The target was an oomycete anaphase-promoting complex subunit 4 WD40 domain-containing protein.

Target sequence: MSTAPVEEVHLQPSPSDGISCVRFSPDASDWLLASSWDKSLRLYDVPSNRLRLKVDVDHALLACSFGATRTQAFSGGVGGLVGYHDLEVANSTTKLGSHDKAAAHIRYSAATGQVFSGSWDGTVSAWDPRSTTQTTHLKQSGKVYAMSTKENLLVVGLSTKRISLYDIRRASAPIQDIDSPLKSRFIVMGYEFSLGYAIGSTEGRVALEYVDATRKGYAFKCHREKISDSETYVFPINAIAFHPRFGTFATGGCDGMINVWDGENKKRINQFLQHQTARYPTSHPDDSIFVRSVHESEVRPKKKAP

Starting minibinder sequence: RLRVLLAVYENDRGEDVFVFIYDDDELTDEERLRLLRFLNRRFIELLDDDPFEIIFVRRRRRRR

None of these binders was made or assayed; all structures and binding effects are predictions.

The first mutant, R34K/L35M/R41S, had lower predicted affinity than the starting design, which remained the template. Binder Arg34 and Arg41 had formed salt bridges with target Asp287 and Asp17, respectively, and Arg41 had also rested against target Trp37. The mutant could not be placed reliably. Serine lacks arginine's reach and charge, a plausible cost, although the changes were not separated.

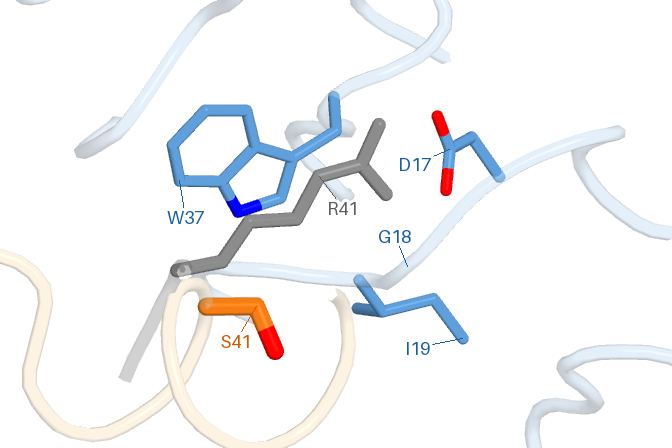
R41S near target Asp17 and Trp37, with the old side chain gray, the new one orange and target residues blue. Only one of the repeated predictions is pictured each time, with dashes for its possible hydrogen bonds; the text follows the consensus of the predictions, so the two can differ.

The L35M/L47T mutant was expected to bind about as avidly as the template and was not kept. Binder position 35 made no lasting contact with either side chain. Binder Leu47 had grazed target Tyr145 and Arg185, whereas Thr47, in a different binding orientation, grazed target Phe24 and Pro244.

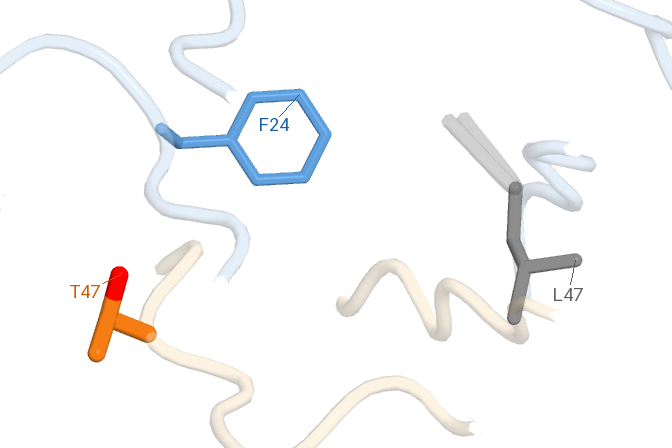
L47T near target Phe24, with the old binder superimposed on the new orientation.

With F38W/E45P/D50E, the binder ranked far above the template in predicted binding and replaced it. Binder Trp38 lay against target Asp286, which phenylalanine had only brushed. Pro45 gave up glutamate's salt bridge to target Lys143 but kept the contact with target Trp120 and the backbone hydrogen bond to target Tyr145, while Glu50 preserved the salt bridge to target Arg185. Binder Arg34 and Arg42 gained hydrogen bonds to the target backbone. Proline's nonpolar ring may suit the neighboring tryptophan, but no single change could be credited.

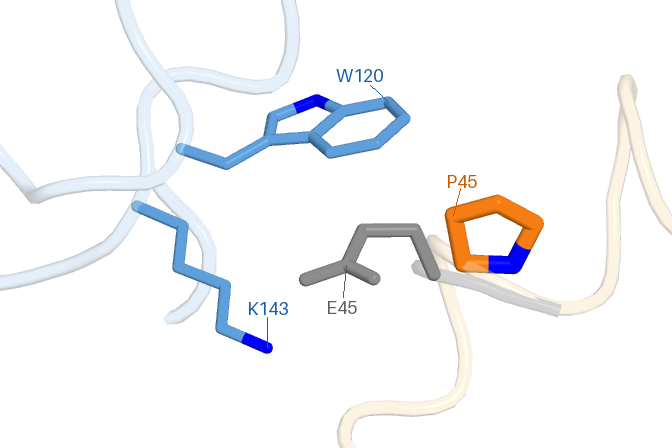
E45P beside target Trp120 and Lys143.

The affinity of R37F/R42K/E50I was estimated to be far lower than the template's. No dependable complex emerged. Binder Arg37 had been peripheral, but Arg42 had hydrogen-bonded to the backbone of target Asn238, and Glu50 had paired with target Arg185. Isoleucine cannot form that salt bridge, and lysine may not reproduce arginine's bonding geometry.

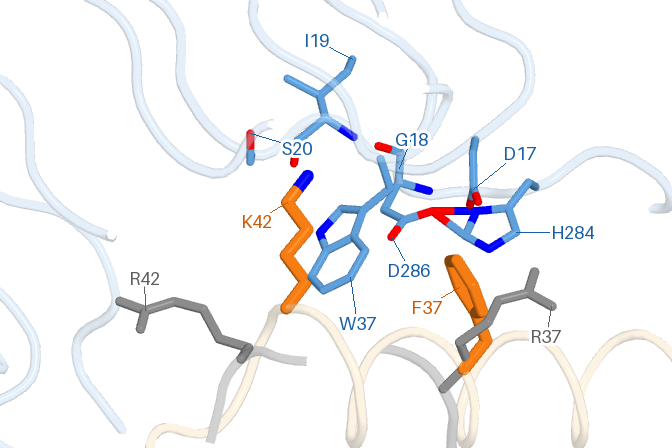
R42K and R37F near target Asp17, His284 and Asp286, with the mutant superimposed on the template complex.

Predicted affinity improved with L5N/V57E, which became the template. Binder Asn5 sat against target Phe235 and Asp255, as leucine had. In the binder's third strand, Glu57 turned a marginal contact with target Tyr233 into a hydrogen bond. Nearby Arg60 gained a backbone hydrogen bond to that tyrosine and a salt bridge to target Glu231. This polar network may have outweighed the contacts lost by binder Arg34 and Arg42.

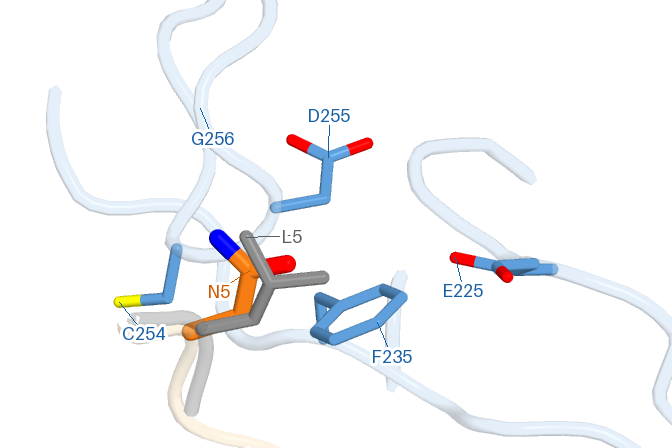
L5N beside target Phe235 and Asp255.

The R1M/L2Q/E26P mutant was expected to bind more avidly than the template and was carried forward. The contacts did not explain why. All three changes lay in binder loops: Met1 remained marginal, Gln2 lost leucine's contacts with target Ala278 and Arg279, and Pro26 lost a backbone hydrogen bond to that same arginine.

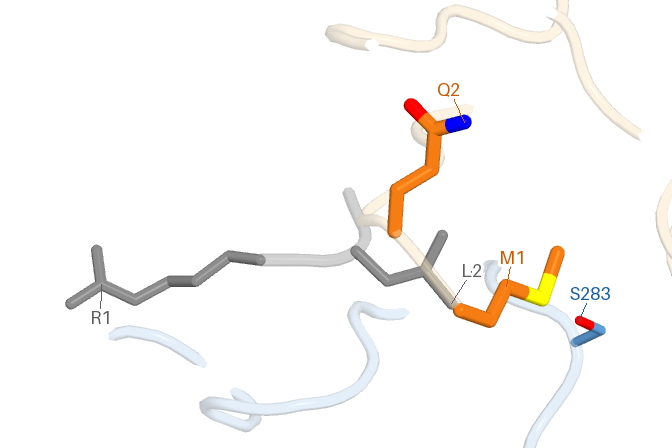
R1M and L2Q near target Ser283, with the old binder superimposed on the new complex.

With L6R/R60Y, the binder fell far below the template in predicted binding. Binder Arg6 retained the backbone pairing with target Cys254 and gained a salt bridge to target Asp286, but lost leucine's packing against the cysteine. Binder Tyr60 kept none of arginine's contacts with target Ile227, Glu231 and Tyr233, and the binder shifted. The new ion pair apparently could not compensate.

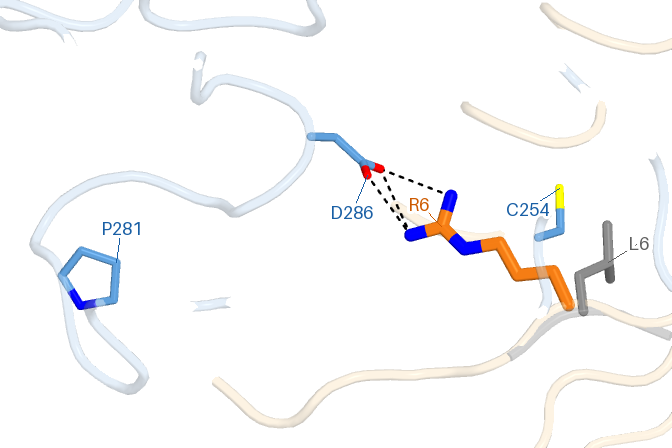
L6R among target Cys254, Pro281 and Asp286.

The affinity of E10Y/I21L was estimated to be close to that of the template, which was retained. Binder Leu21 covered target Tyr233 and Phe235 as isoleucine had, and Tyr10 reached target Glu203. Binder Leu47 and Arg59 also gained contacts, but Glu57 lost its hydrogen bond to target Tyr233, so gains and losses may have cancelled.

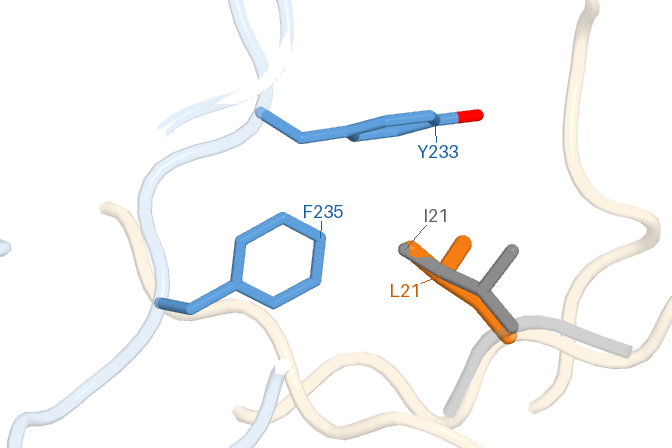
I21L against target Tyr233 and Phe235.

Predicted affinity was essentially unaltered by E10Y/I21L/N40R, and the template stood. Binder Tyr10 now hydrogen-bonded to target Glu203, while Glu57 again lost its bond. Binder Arg40, the only difference from the preceding mutant, found no stable partner and appeared to add little.

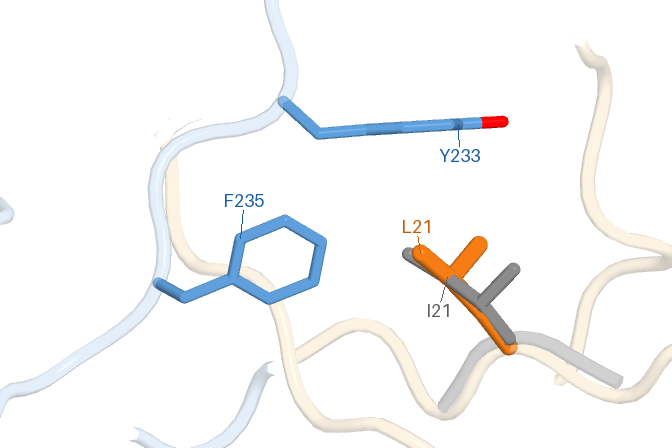
I21L in the triple mutant, beside target Tyr233 and Phe235.

The I21V/D23T mutant was expected to bind far less avidly than the template. Its placement on the target was uncertain. Valine is one carbon smaller than binder Ile21 and may have covered target Tyr233 and Phe235 poorly. Binder Asp23 had no persistent target contact, but replacing it could have disturbed its loop.

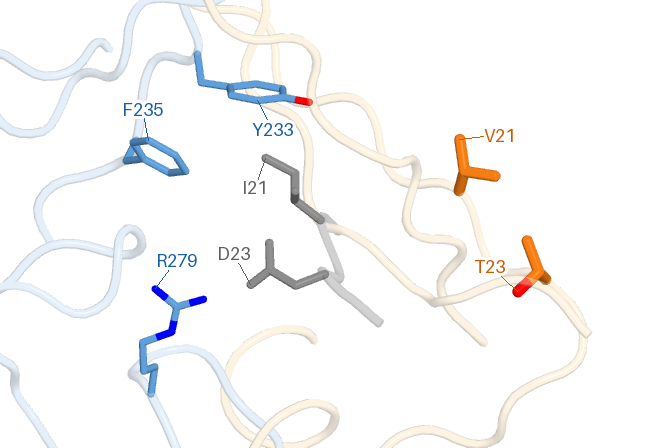
I21V and D23T near target Tyr233, Phe235 and Arg279, with the mutant superimposed on the template complex.

With R34M/L47M/R59F, the binder ranked below the template in predicted binding. Binder Met34 settled against target His284 and Pro285, and Met47 engaged target Arg185. Binder Phe59 contacted target Glu225 and Tyr233, while the salt bridge to that glutamate passed to binder Arg61. However, binder Arg60 lost its contact with target Ile227 and its backbone bond to Tyr233, which may have mattered more than the additions.

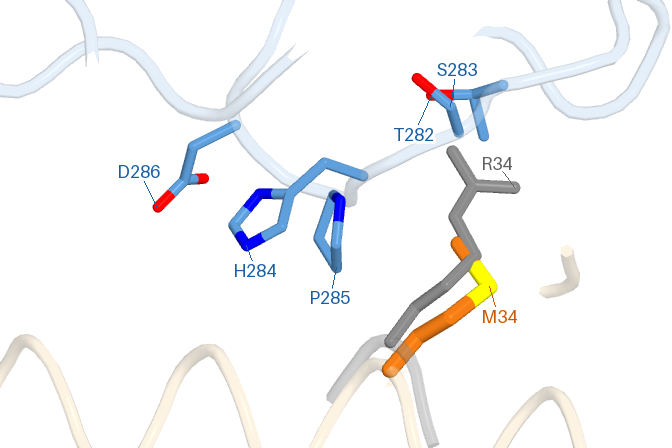
R34M beside target His284, Pro285 and Asp286.

The affinity of L6M/E57R/R58L was estimated to be lower than the template's. Binder Met6 preserved the interactions with target Cys254, and Leu58 gave up only a faint contact. Binder Arg57 abandoned the hydrogen bond to target Tyr233 and paired with target Glu231, while Arg60 lost both that glutamate and target Ile227. The two arginines may have competed for one acidic partner.

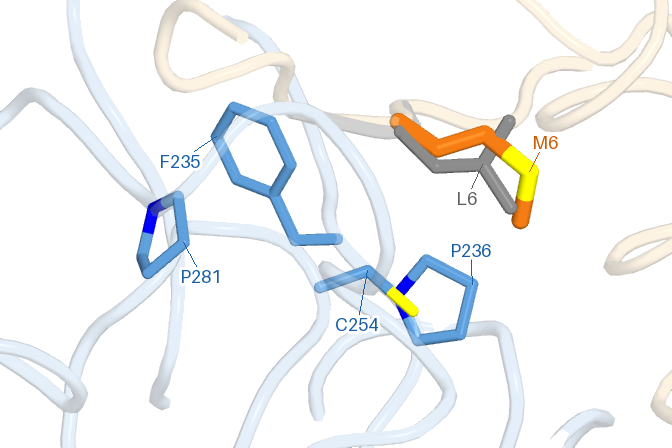
L6M near target Phe235, Pro236 and Cys254.

Predicted affinity was severely compromised by N5T/I21V/L35N. No reliable binding mode was found. Binder Asn5 and Ile21 had both contacted target Phe235, whereas Leu35 had only skimmed target Pro281. A second large loss involving Val21 cast suspicion on the smaller side chain, though asparagine might also have destabilized the binder's helix.

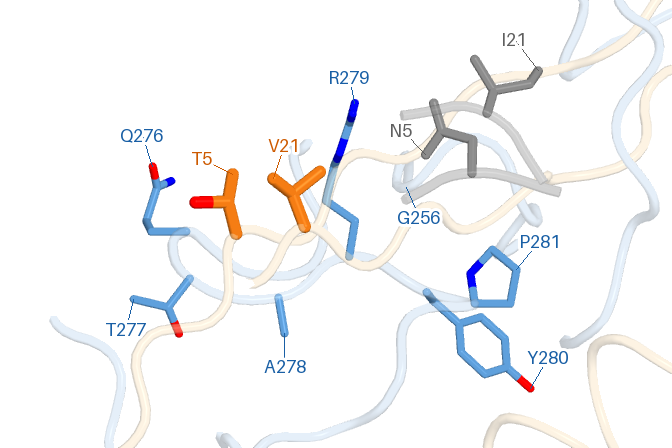
N5T and I21V with target Gly256 and Gln276 through Pro281, the mutant superimposed on the template complex.

The R41K/P45T/L46F mutant was expected to bind less avidly than the template. Binder Lys41 kept the interactions with target Asp17 and Trp37. Further along the helix, Thr45 and Phe46 still touched target Tyr145, but both positions lost their backbone hydrogen bonds to it. Phe46 also exchanged target Ile187 for Arg185 and Phe186, suggesting that the ring did not fit where leucine had.

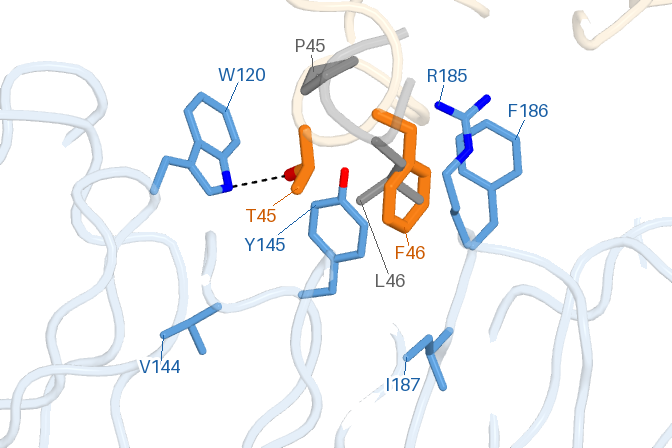
L46F and P45T among target Trp120, Tyr145, Phe186 and Ile187.

With W38Y/L46I/E57R, the binder ranked far below the template in predicted binding. Binder Tyr38 lost tryptophan's contact with target Pro281. Binder Ile46 touched target Arg185 instead of Tyr145 and Ile187, perhaps because branching near the backbone suited this helical site poorly. Binder Arg57 again paired with target Glu231, and Arg60 lost its hold on target Ile227 and Tyr233.

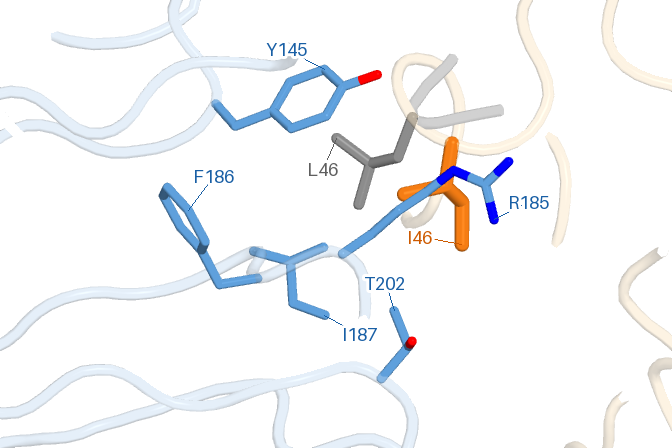
L46I near target Tyr145, Arg185 and Ile187.

The affinity of L6F/L35F/L46M was estimated to be far lower than the template's. Binder Phe6 added a contact with target Pro236, Phe35 found no partner, and Met46 reached target Trp120, Lys143 and Phe186 but left Ile187. The binder shifted: its Ala7 lost target Tyr233 and Phe235, and its Val8 lost the backbone pairing with target Val234. The altered side chains may have pried the first strand away.

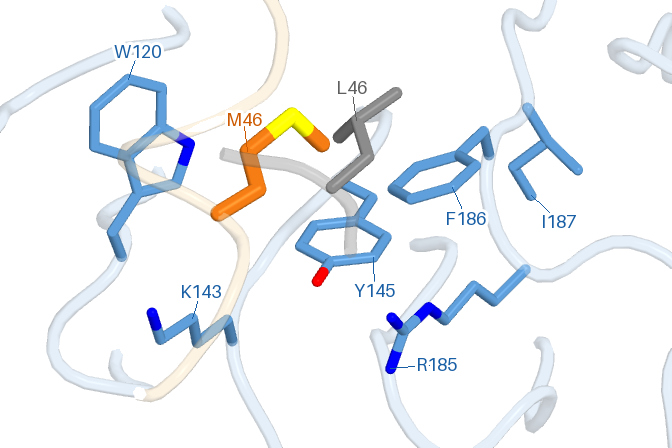
L46M among target Trp120, Tyr145, Phe186 and Ile187.

Predicted affinity was compromised by W38M/L47R/D48Q. Binder Met38 lost the contact with target Pro281, Arg47 brought a positive charge close to target Arg185, and Gln48 lost aspartate's salt bridge to target Lys143. Binder Pro45 also lost its backbone bond to target Tyr145. Poorer charge matching with this basic patch probably contributed.

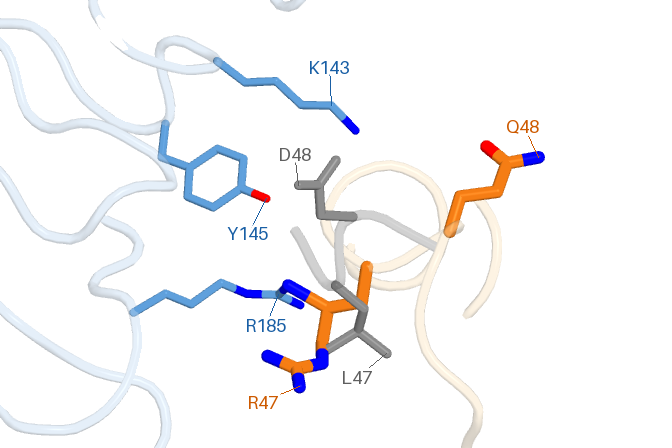
L47R and D48Q near target Lys143, Tyr145 and Arg185.

The best design overall combined F38W/E45P/D50E, L5N/V57E and R1M/L2Q/E26P. It was predicted to bind far better than the starting design, through a confidently modelled interface.

Final sequence: MQRVNLAVYENDRGEDVFVFIYDDDPLTDEERLRLLRWLNRRFIPLLDDEPFEIIFERRRRRRR

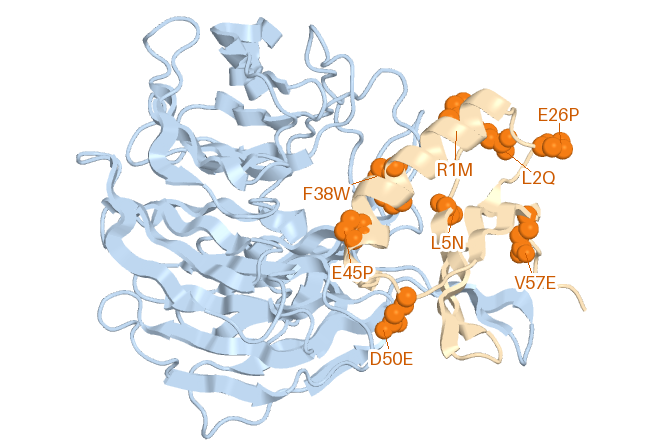
The final complex, with the target pale blue, the binder pale orange and the side chains that differ from the start as orange spheres.

The predictions favored a binder whose Leu6 and Val8 paired, backbone to backbone, with target Cys254 and Val234, while its Asn5, Ala7 and Ile21 covered the aromatic patch formed by target Tyr233 and Phe235. Leucine was tolerated at position 21. Along the binder's helix, they favored tryptophan at 38 against target Pro281, a positive charge at 41 for target Asp17, Phe43 against target Pro236, proline at 45 beside target Trp120, and leucine at 46 against target Tyr145 and Ile187. Complementary charges completed the interface: acidic binder residues at 48 and 50 met target Lys143 and Arg185, and arginines at 59 and 60 met target Glu225 and Glu231, with binder Glu57 hydrogen-bonded to target Tyr233.

Because the changes came in groups, individual preferences remain inferences. Within that limit, the predictions argued against valine at binder position 21, replacing Leu6 or Leu46, placing arginine at 47 or 57, and giving up Arg60's interactions for new contacts elsewhere.